The target is the DNA starvation/stationary phase protection protein Dps from Terriglobus.

Target sequence: MAKAEAKAQPKSRMYKNRVALADDVKQKVVDVMNVTLGAALDMYSQAKYAHWNVKGINFYQLHLVFDATAKVIFKQIDPIAERITQLGGVAAGTVRQSAEGSPIPPYKTSAVAGLEHLNALADALGTYCKELREASDKIDEIGDGPTSDFYNQLIVDAEEELYFLESHLEAGDVQ

Starting minibinder: MTKEERIKELEEFIKLNEQFIRPYEEKIARLAERLEENKDNPERREDLIDMIIFITDIFYVTIELLEKTEKELEELQ

Backbone model:
């Protein structure tokens, strides 16, 4: 659904440091990365929601599958936040900041059965993967090649998890 | 629920879970490849091993569900 556009986050407070980038470059990169951080926190919570709430004949299996998704995303949160602070920013990672900043649409909480949750979570994860690619491209254009490169592993890991999740769906059911 | 409806439900469940086996096998194989690629990164290796164990558990849960469902279907027929 189209209600996922992120509310603009305020600019991060910036601390002086010796990283060899212009101050305006550091600011712009940190502000892009804080959208990513909000998206990662949101994505993690949506995976946990699916994990907690799936019902039906495949309950136990999908309960574990969705937790696998949550584990992959959880491992991305600290690296994103720590890169933000390395650049001198403040990692804007509270629940309310994520809710205001995430580009991922609200989860379809009407989902009950495994197929409904599979589709809802795949949609969310696809949006998260898109955010990662867009952020990486923006950061490269801003002029922080190493931080853009930092996103490459995030992208590969998230897209492999998307493939894993989508592999539970029959051809033609999604996309 | 009629007997025929239950049989159909069980057949669909078996078909779905047989389809699920391939994703788990592929995921485990891919994780094992990544483990070999990361010999010099202990923290990454620990994460990969934990995920291999986790997906293996999902694989065995799927096998167990299939066995139970096939047994129930056999008893209805």

Every structure and outcome here is a computed prediction that has not been checked by experiment.

## R30N+I58V

We begin with the starting design as our template, the best design so far. Binder R30 forms a salt bridge with target E160, and binder I58 rests against target L64 and V65. Basically, R30N+I58V pushes predicted binding downward. The variant has no reliably placed complex, so contacts cannot tell us why.

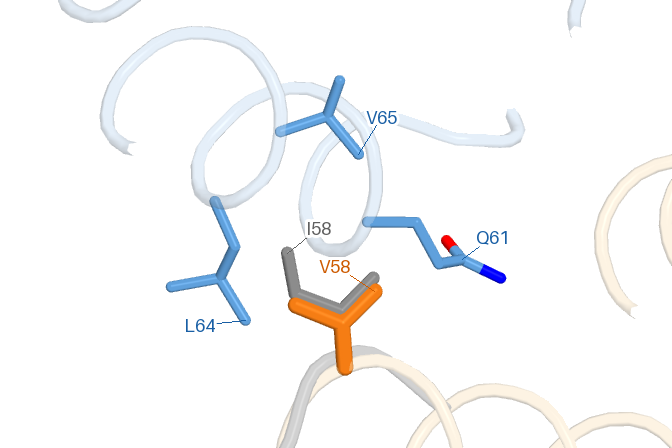
I58V beside target Q61, L64 and V65, with the old side chain gray, the new one orange and target residues blue. Throughout, dashed lines are the polar contacts of just the one model drawn; a bond that most other predictions lack is treated as absent in the text.

## R44Y+I58V

Now I58V comes with a substitution at binder R44, which pairs with target D157. Relative to the template, the modelled association weakens. Tyrosine hydrogen-bonds to D157 and touches target Q153, while valine keeps only target L64. Giving up a charge pair may be part of the cost.

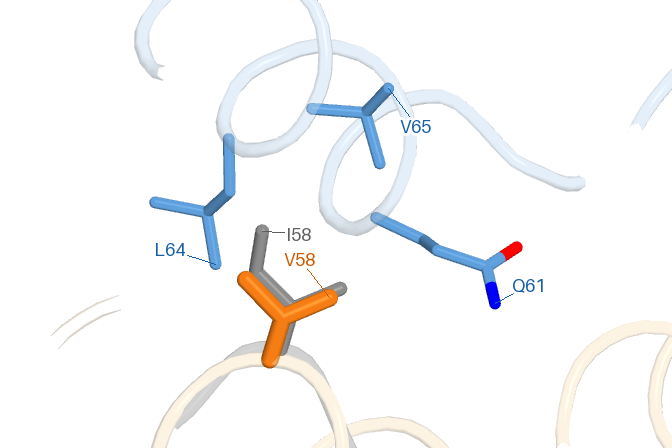
I58V with target Q61, L64 and V65.

## F20N+I55Y

Binder F20 lies against target L62 and H168, and binder I55 against target F164. With F20N+I55Y applied, predicted binding is reduced. Asparagine keeps only H168, and tyrosine trades F164 for target A68 and a hydrogen bond to target E161. Both substitutions give up a hydrophobic contact, a plausible reason.

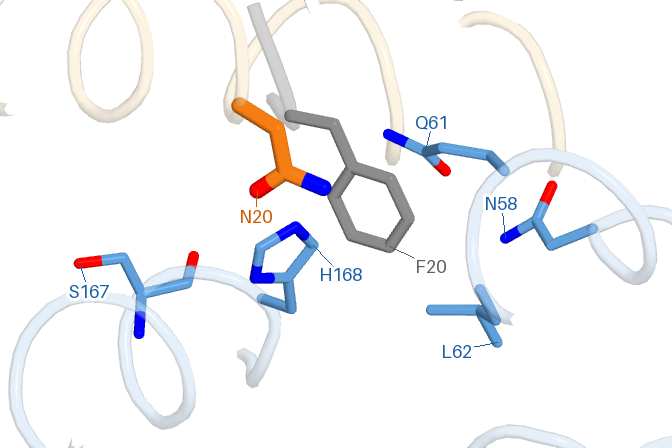
F20N with target N58, Q61, L62, S167 and H168.

## F20Y+K27E

Here binder F20 becomes tyrosine, alongside a substitution at binder K27, which pairs with target E161 and touches F164. The computed interface is likely worse than the template's. Tyrosine exchanges target L62 for Q61, and the salt bridge disappears. Glutamate probably suits this acidic stretch of the target poorly.

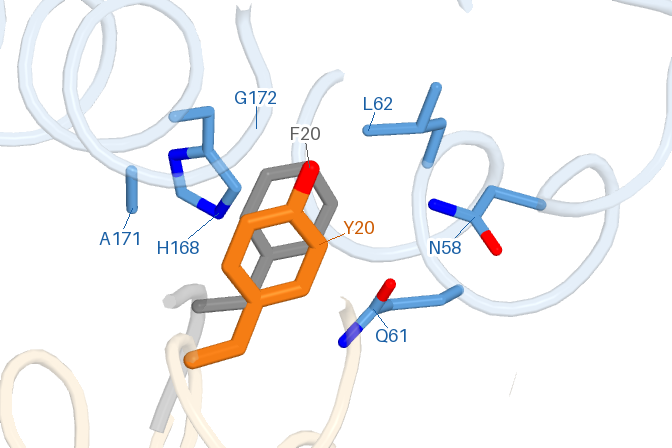
F20Y with target N58, Q61, L62, H168 and A171.

## D47E+I58S

Binder D47 forms a salt bridge with target K75, while binder I58 covers target L64 and V65. This pair pushes predicted binding downward. Glutamate keeps the charge yet hardly meets K75, and serine loses V65. A small polar side chain seems a poor match for that hydrophobic patch.

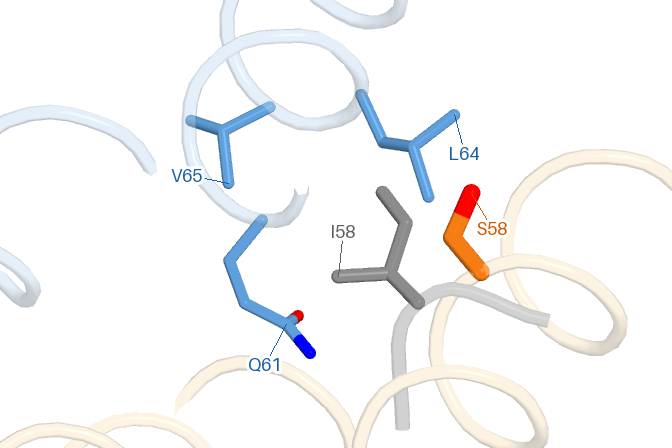
I58S near target Q61, L64 and V65.

## R44K+I58V

We return to binder R44, partner of target D157, and binder I58, on target L64 and V65. R44K+I58V leaves the modelled association about the same. Lysine preserves the salt bridge, and valine touches target Q61 and L64. Valine is tolerable here, suggesting that its companions, R30N and R44Y, contributed to the earlier losses. We keep the template.

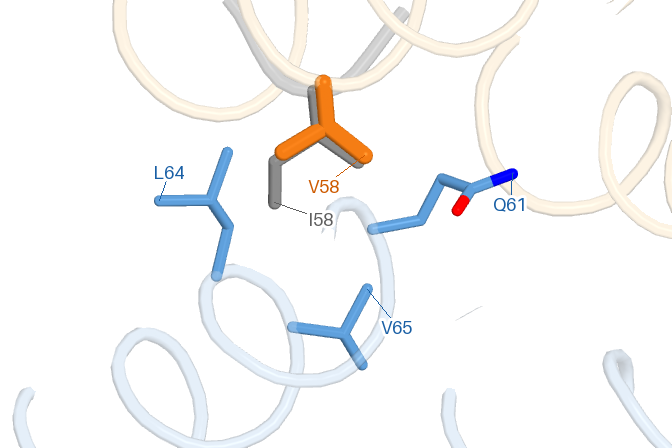
I58V alongside target Q61, L64 and V65.

## R30Q+V61A

Binder R30 pairs with target E160, and binder V61 touches target Y60. With both substituted, predicted binding is roughly maintained, and the template stays. Glutamine and alanine still touch those partners, though the salt bridge goes, as does one between binder R34 and target D157. So position 30 apparently can do without a charge.

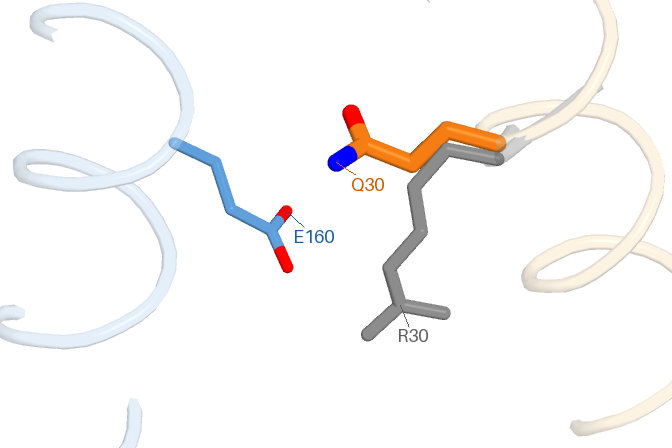
R30Q with target E160.

## F20W+T69S

Binder F20 contacts target L62 and H168, whereas binder T69 has no stable target contact. The computed interface is far better than the template's. Tryptophan keeps both partners, adds target N58 and hydrogen-bonds to the H168 backbone, while serine makes no lasting contact. The larger ring and its NH donor offer a plausible explanation, although neither substitution is tried alone. This variant becomes the template.

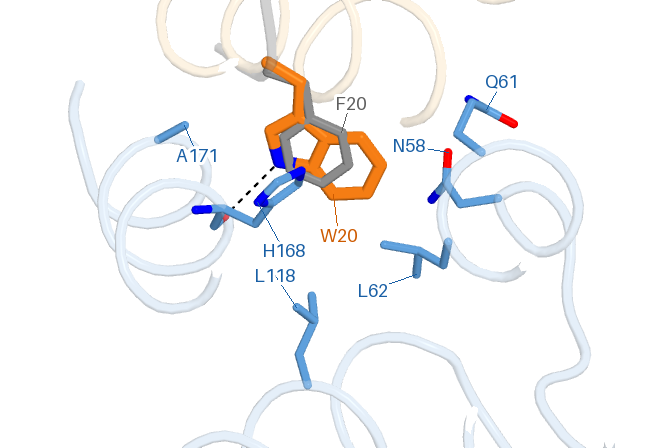
F20W among target N58, Q61, L62, H168 and A171.

## N17Y+T62M

Binder N17 hydrogen-bonds to target N58 and Q61, and binder T62 just grazes Q61. Basically, N17Y+T62M lowers predicted binding. Tyrosine keeps the bond to N58, and both new side chains lean on Q61. That residue gains other partners too, but the binder loses contacts with target V65 and A68. Perhaps the added bulk disturbs the fit.

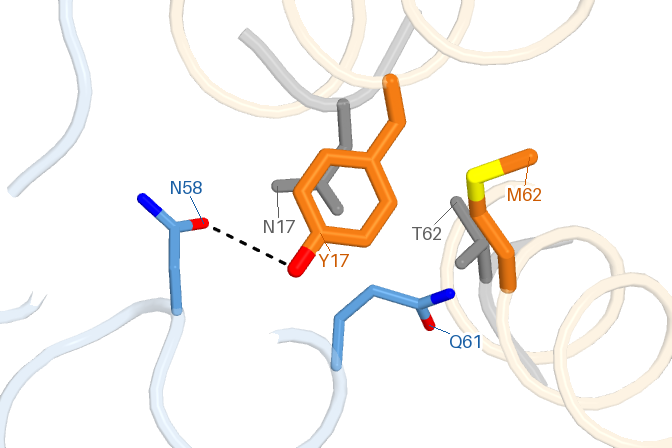
N17Y and T62M with target N58 and Q61.

## K15L+K27F

Binder K15 has no consistent target partner, while binder K27 meets target E161 and F164. Relative to the template, the modelled association weakens sharply. Leucine finds no partner either. Phenylalanine touches target E160 and F164 but cannot form the E161 salt bridge, and binder E26 loses its hydrogen bond to target Y163. As with K27E, the positive charge appears to be missed.

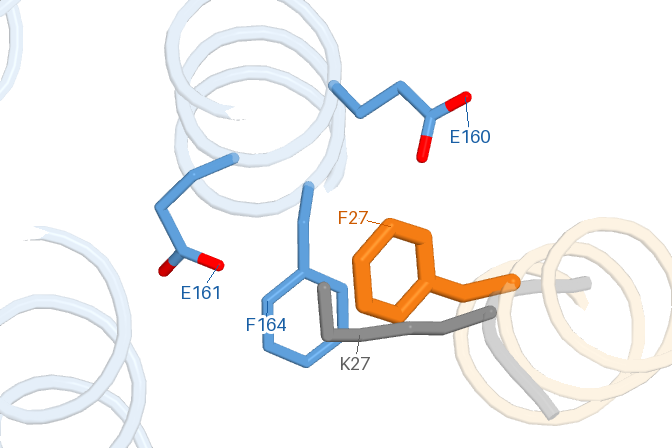
K27F with target E160, E161 and F164.

## T56I+I58L

Binder T56 makes no regular target contact, and binder I58 sits on target L64 and V65. With T56I+I58L applied, predicted binding is enhanced. Leucine holds both partners and adds target Q61, although binder I55 lets go of target F164. Leucine's shape may fit better, but I56, still without a steady target contact, could help indirectly. Both substitutions enter the template.

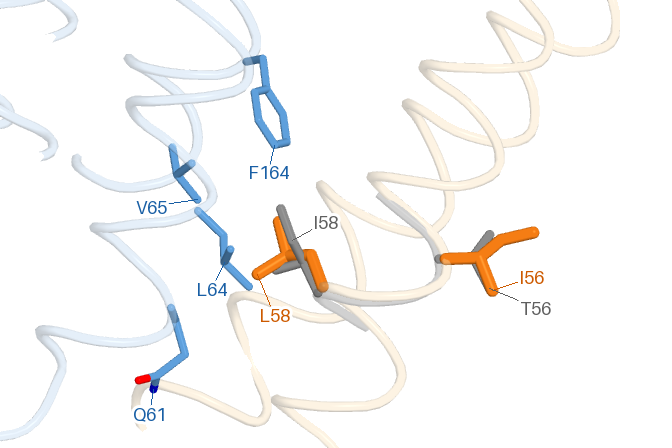
I58L and T56I with target Q61, L64, V65 and F164.

## D47E+T62M

Next come binder D47, paired with target K75, and binder T62, which skims target Q61. The computed interface is far worse than the template's. Methionine settles against Q61, but glutamate again loses the salt bridge, and binder M51 and F54 shed hydrophobic contacts. The longer acid may simply be misaligned with K75.

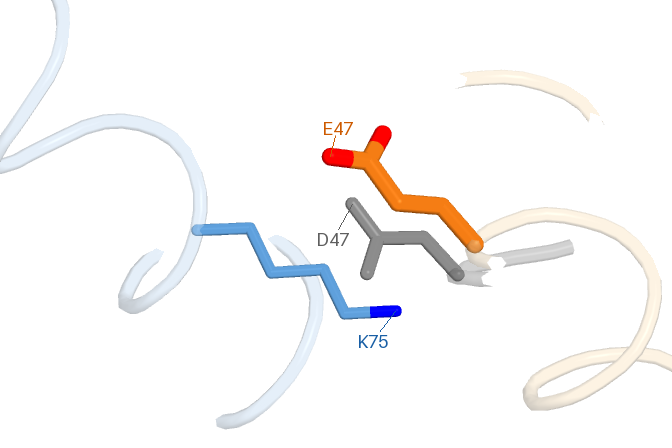
D47E with target K75.

## M51W+T62M

Binder M51 nestles against target A68 and K71, and binder T62 lies at the edge of target Q61. This pair pushes predicted binding steeply downward. Tryptophan shifts to target V72, D157 and E160, methionine scarcely reaches Q61, and binder Y24 loses target H168. The ring may be too large for the site M51 occupies.

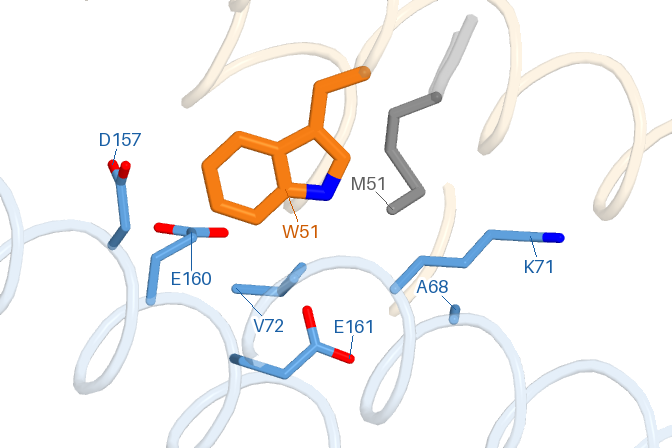
M51W with target A68, K71, V72, D157 and E160.

## F13R+M51W

Binder F13 covers target I57, N58 and Q61, while binder M51 meets target A68 and K71. The modelled association weakens greatly. Arginine only brushes I57 and N58, and tryptophan again leaves both partners, touching just target V72. Each substitution loses close contacts, so either could be responsible.

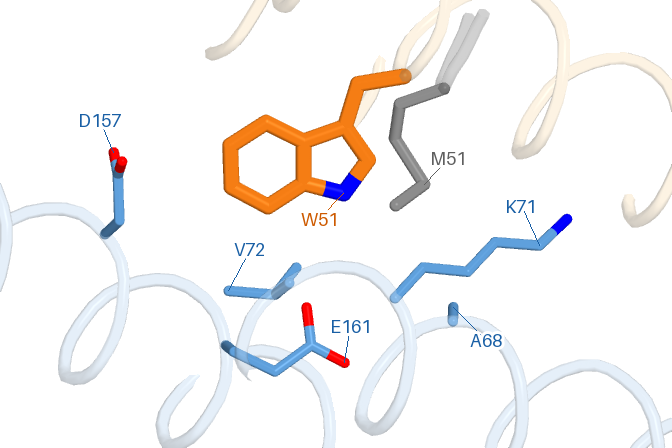
M51W near target A68, K71 and V72.

## E9Q+V61T

Binder E9 touches target I57, and binder V61 touches target Y60. With E9Q+V61T applied, predicted binding is reduced. Both partners are retained, while binder L58 loses target V65 and binder I55 regains target F164. These contacts offer no clear explanation.

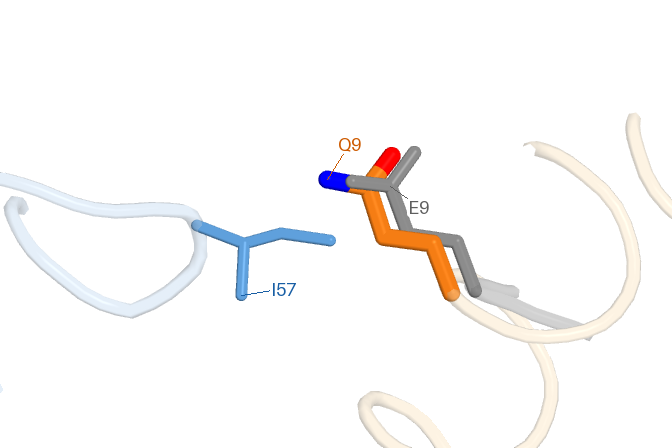
E9Q with target I57.

## What the predictions favor

The best design carries F20W+T56I+I58L+T69S. It is predicted to bind far better than the start, with a confidently modelled interface.

Final sequence: MTKEERIKELEEFIKLNEQWIRPYEEKIARLAERLEENKDNPERREDLIDMIIFIIDLFYVTIELLEKSEKELEELQ

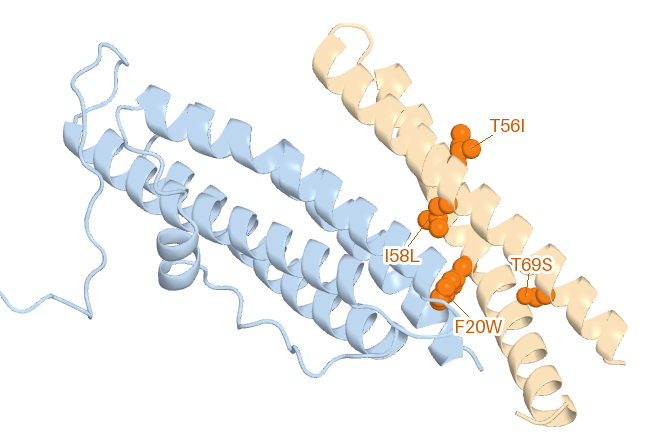
The final complex, with the target pale blue, the binder pale orange and side chains that differ from the start as orange spheres.

On the binder's first helix, the predictions favor tryptophan at 20, reaching target N58, L62 and the H168 backbone. Around it, binder F13 covers target I57, binder N17 hydrogen-bonds to target N58 and Q61, and binder Y24 meets target F164 and H168. On the second helix, they favor leucine at 58 against target L64 and V65, and methionine at 51 against target A68 and K71.

Charge pairs complete the interface: lysine at binder 27 for target E161, arginine or lysine at 44 for target D157, and aspartate at 47 for target K75. Binder position 30 also tolerates glutamine.

The predictions argue against removing the positive charge at binder 27, lengthening D47, placing tryptophan at 51 or methionine at 62, and putting small polar residues at 20 or 58. Because every substitution comes with a partner, these preferences for single positions remain inferences.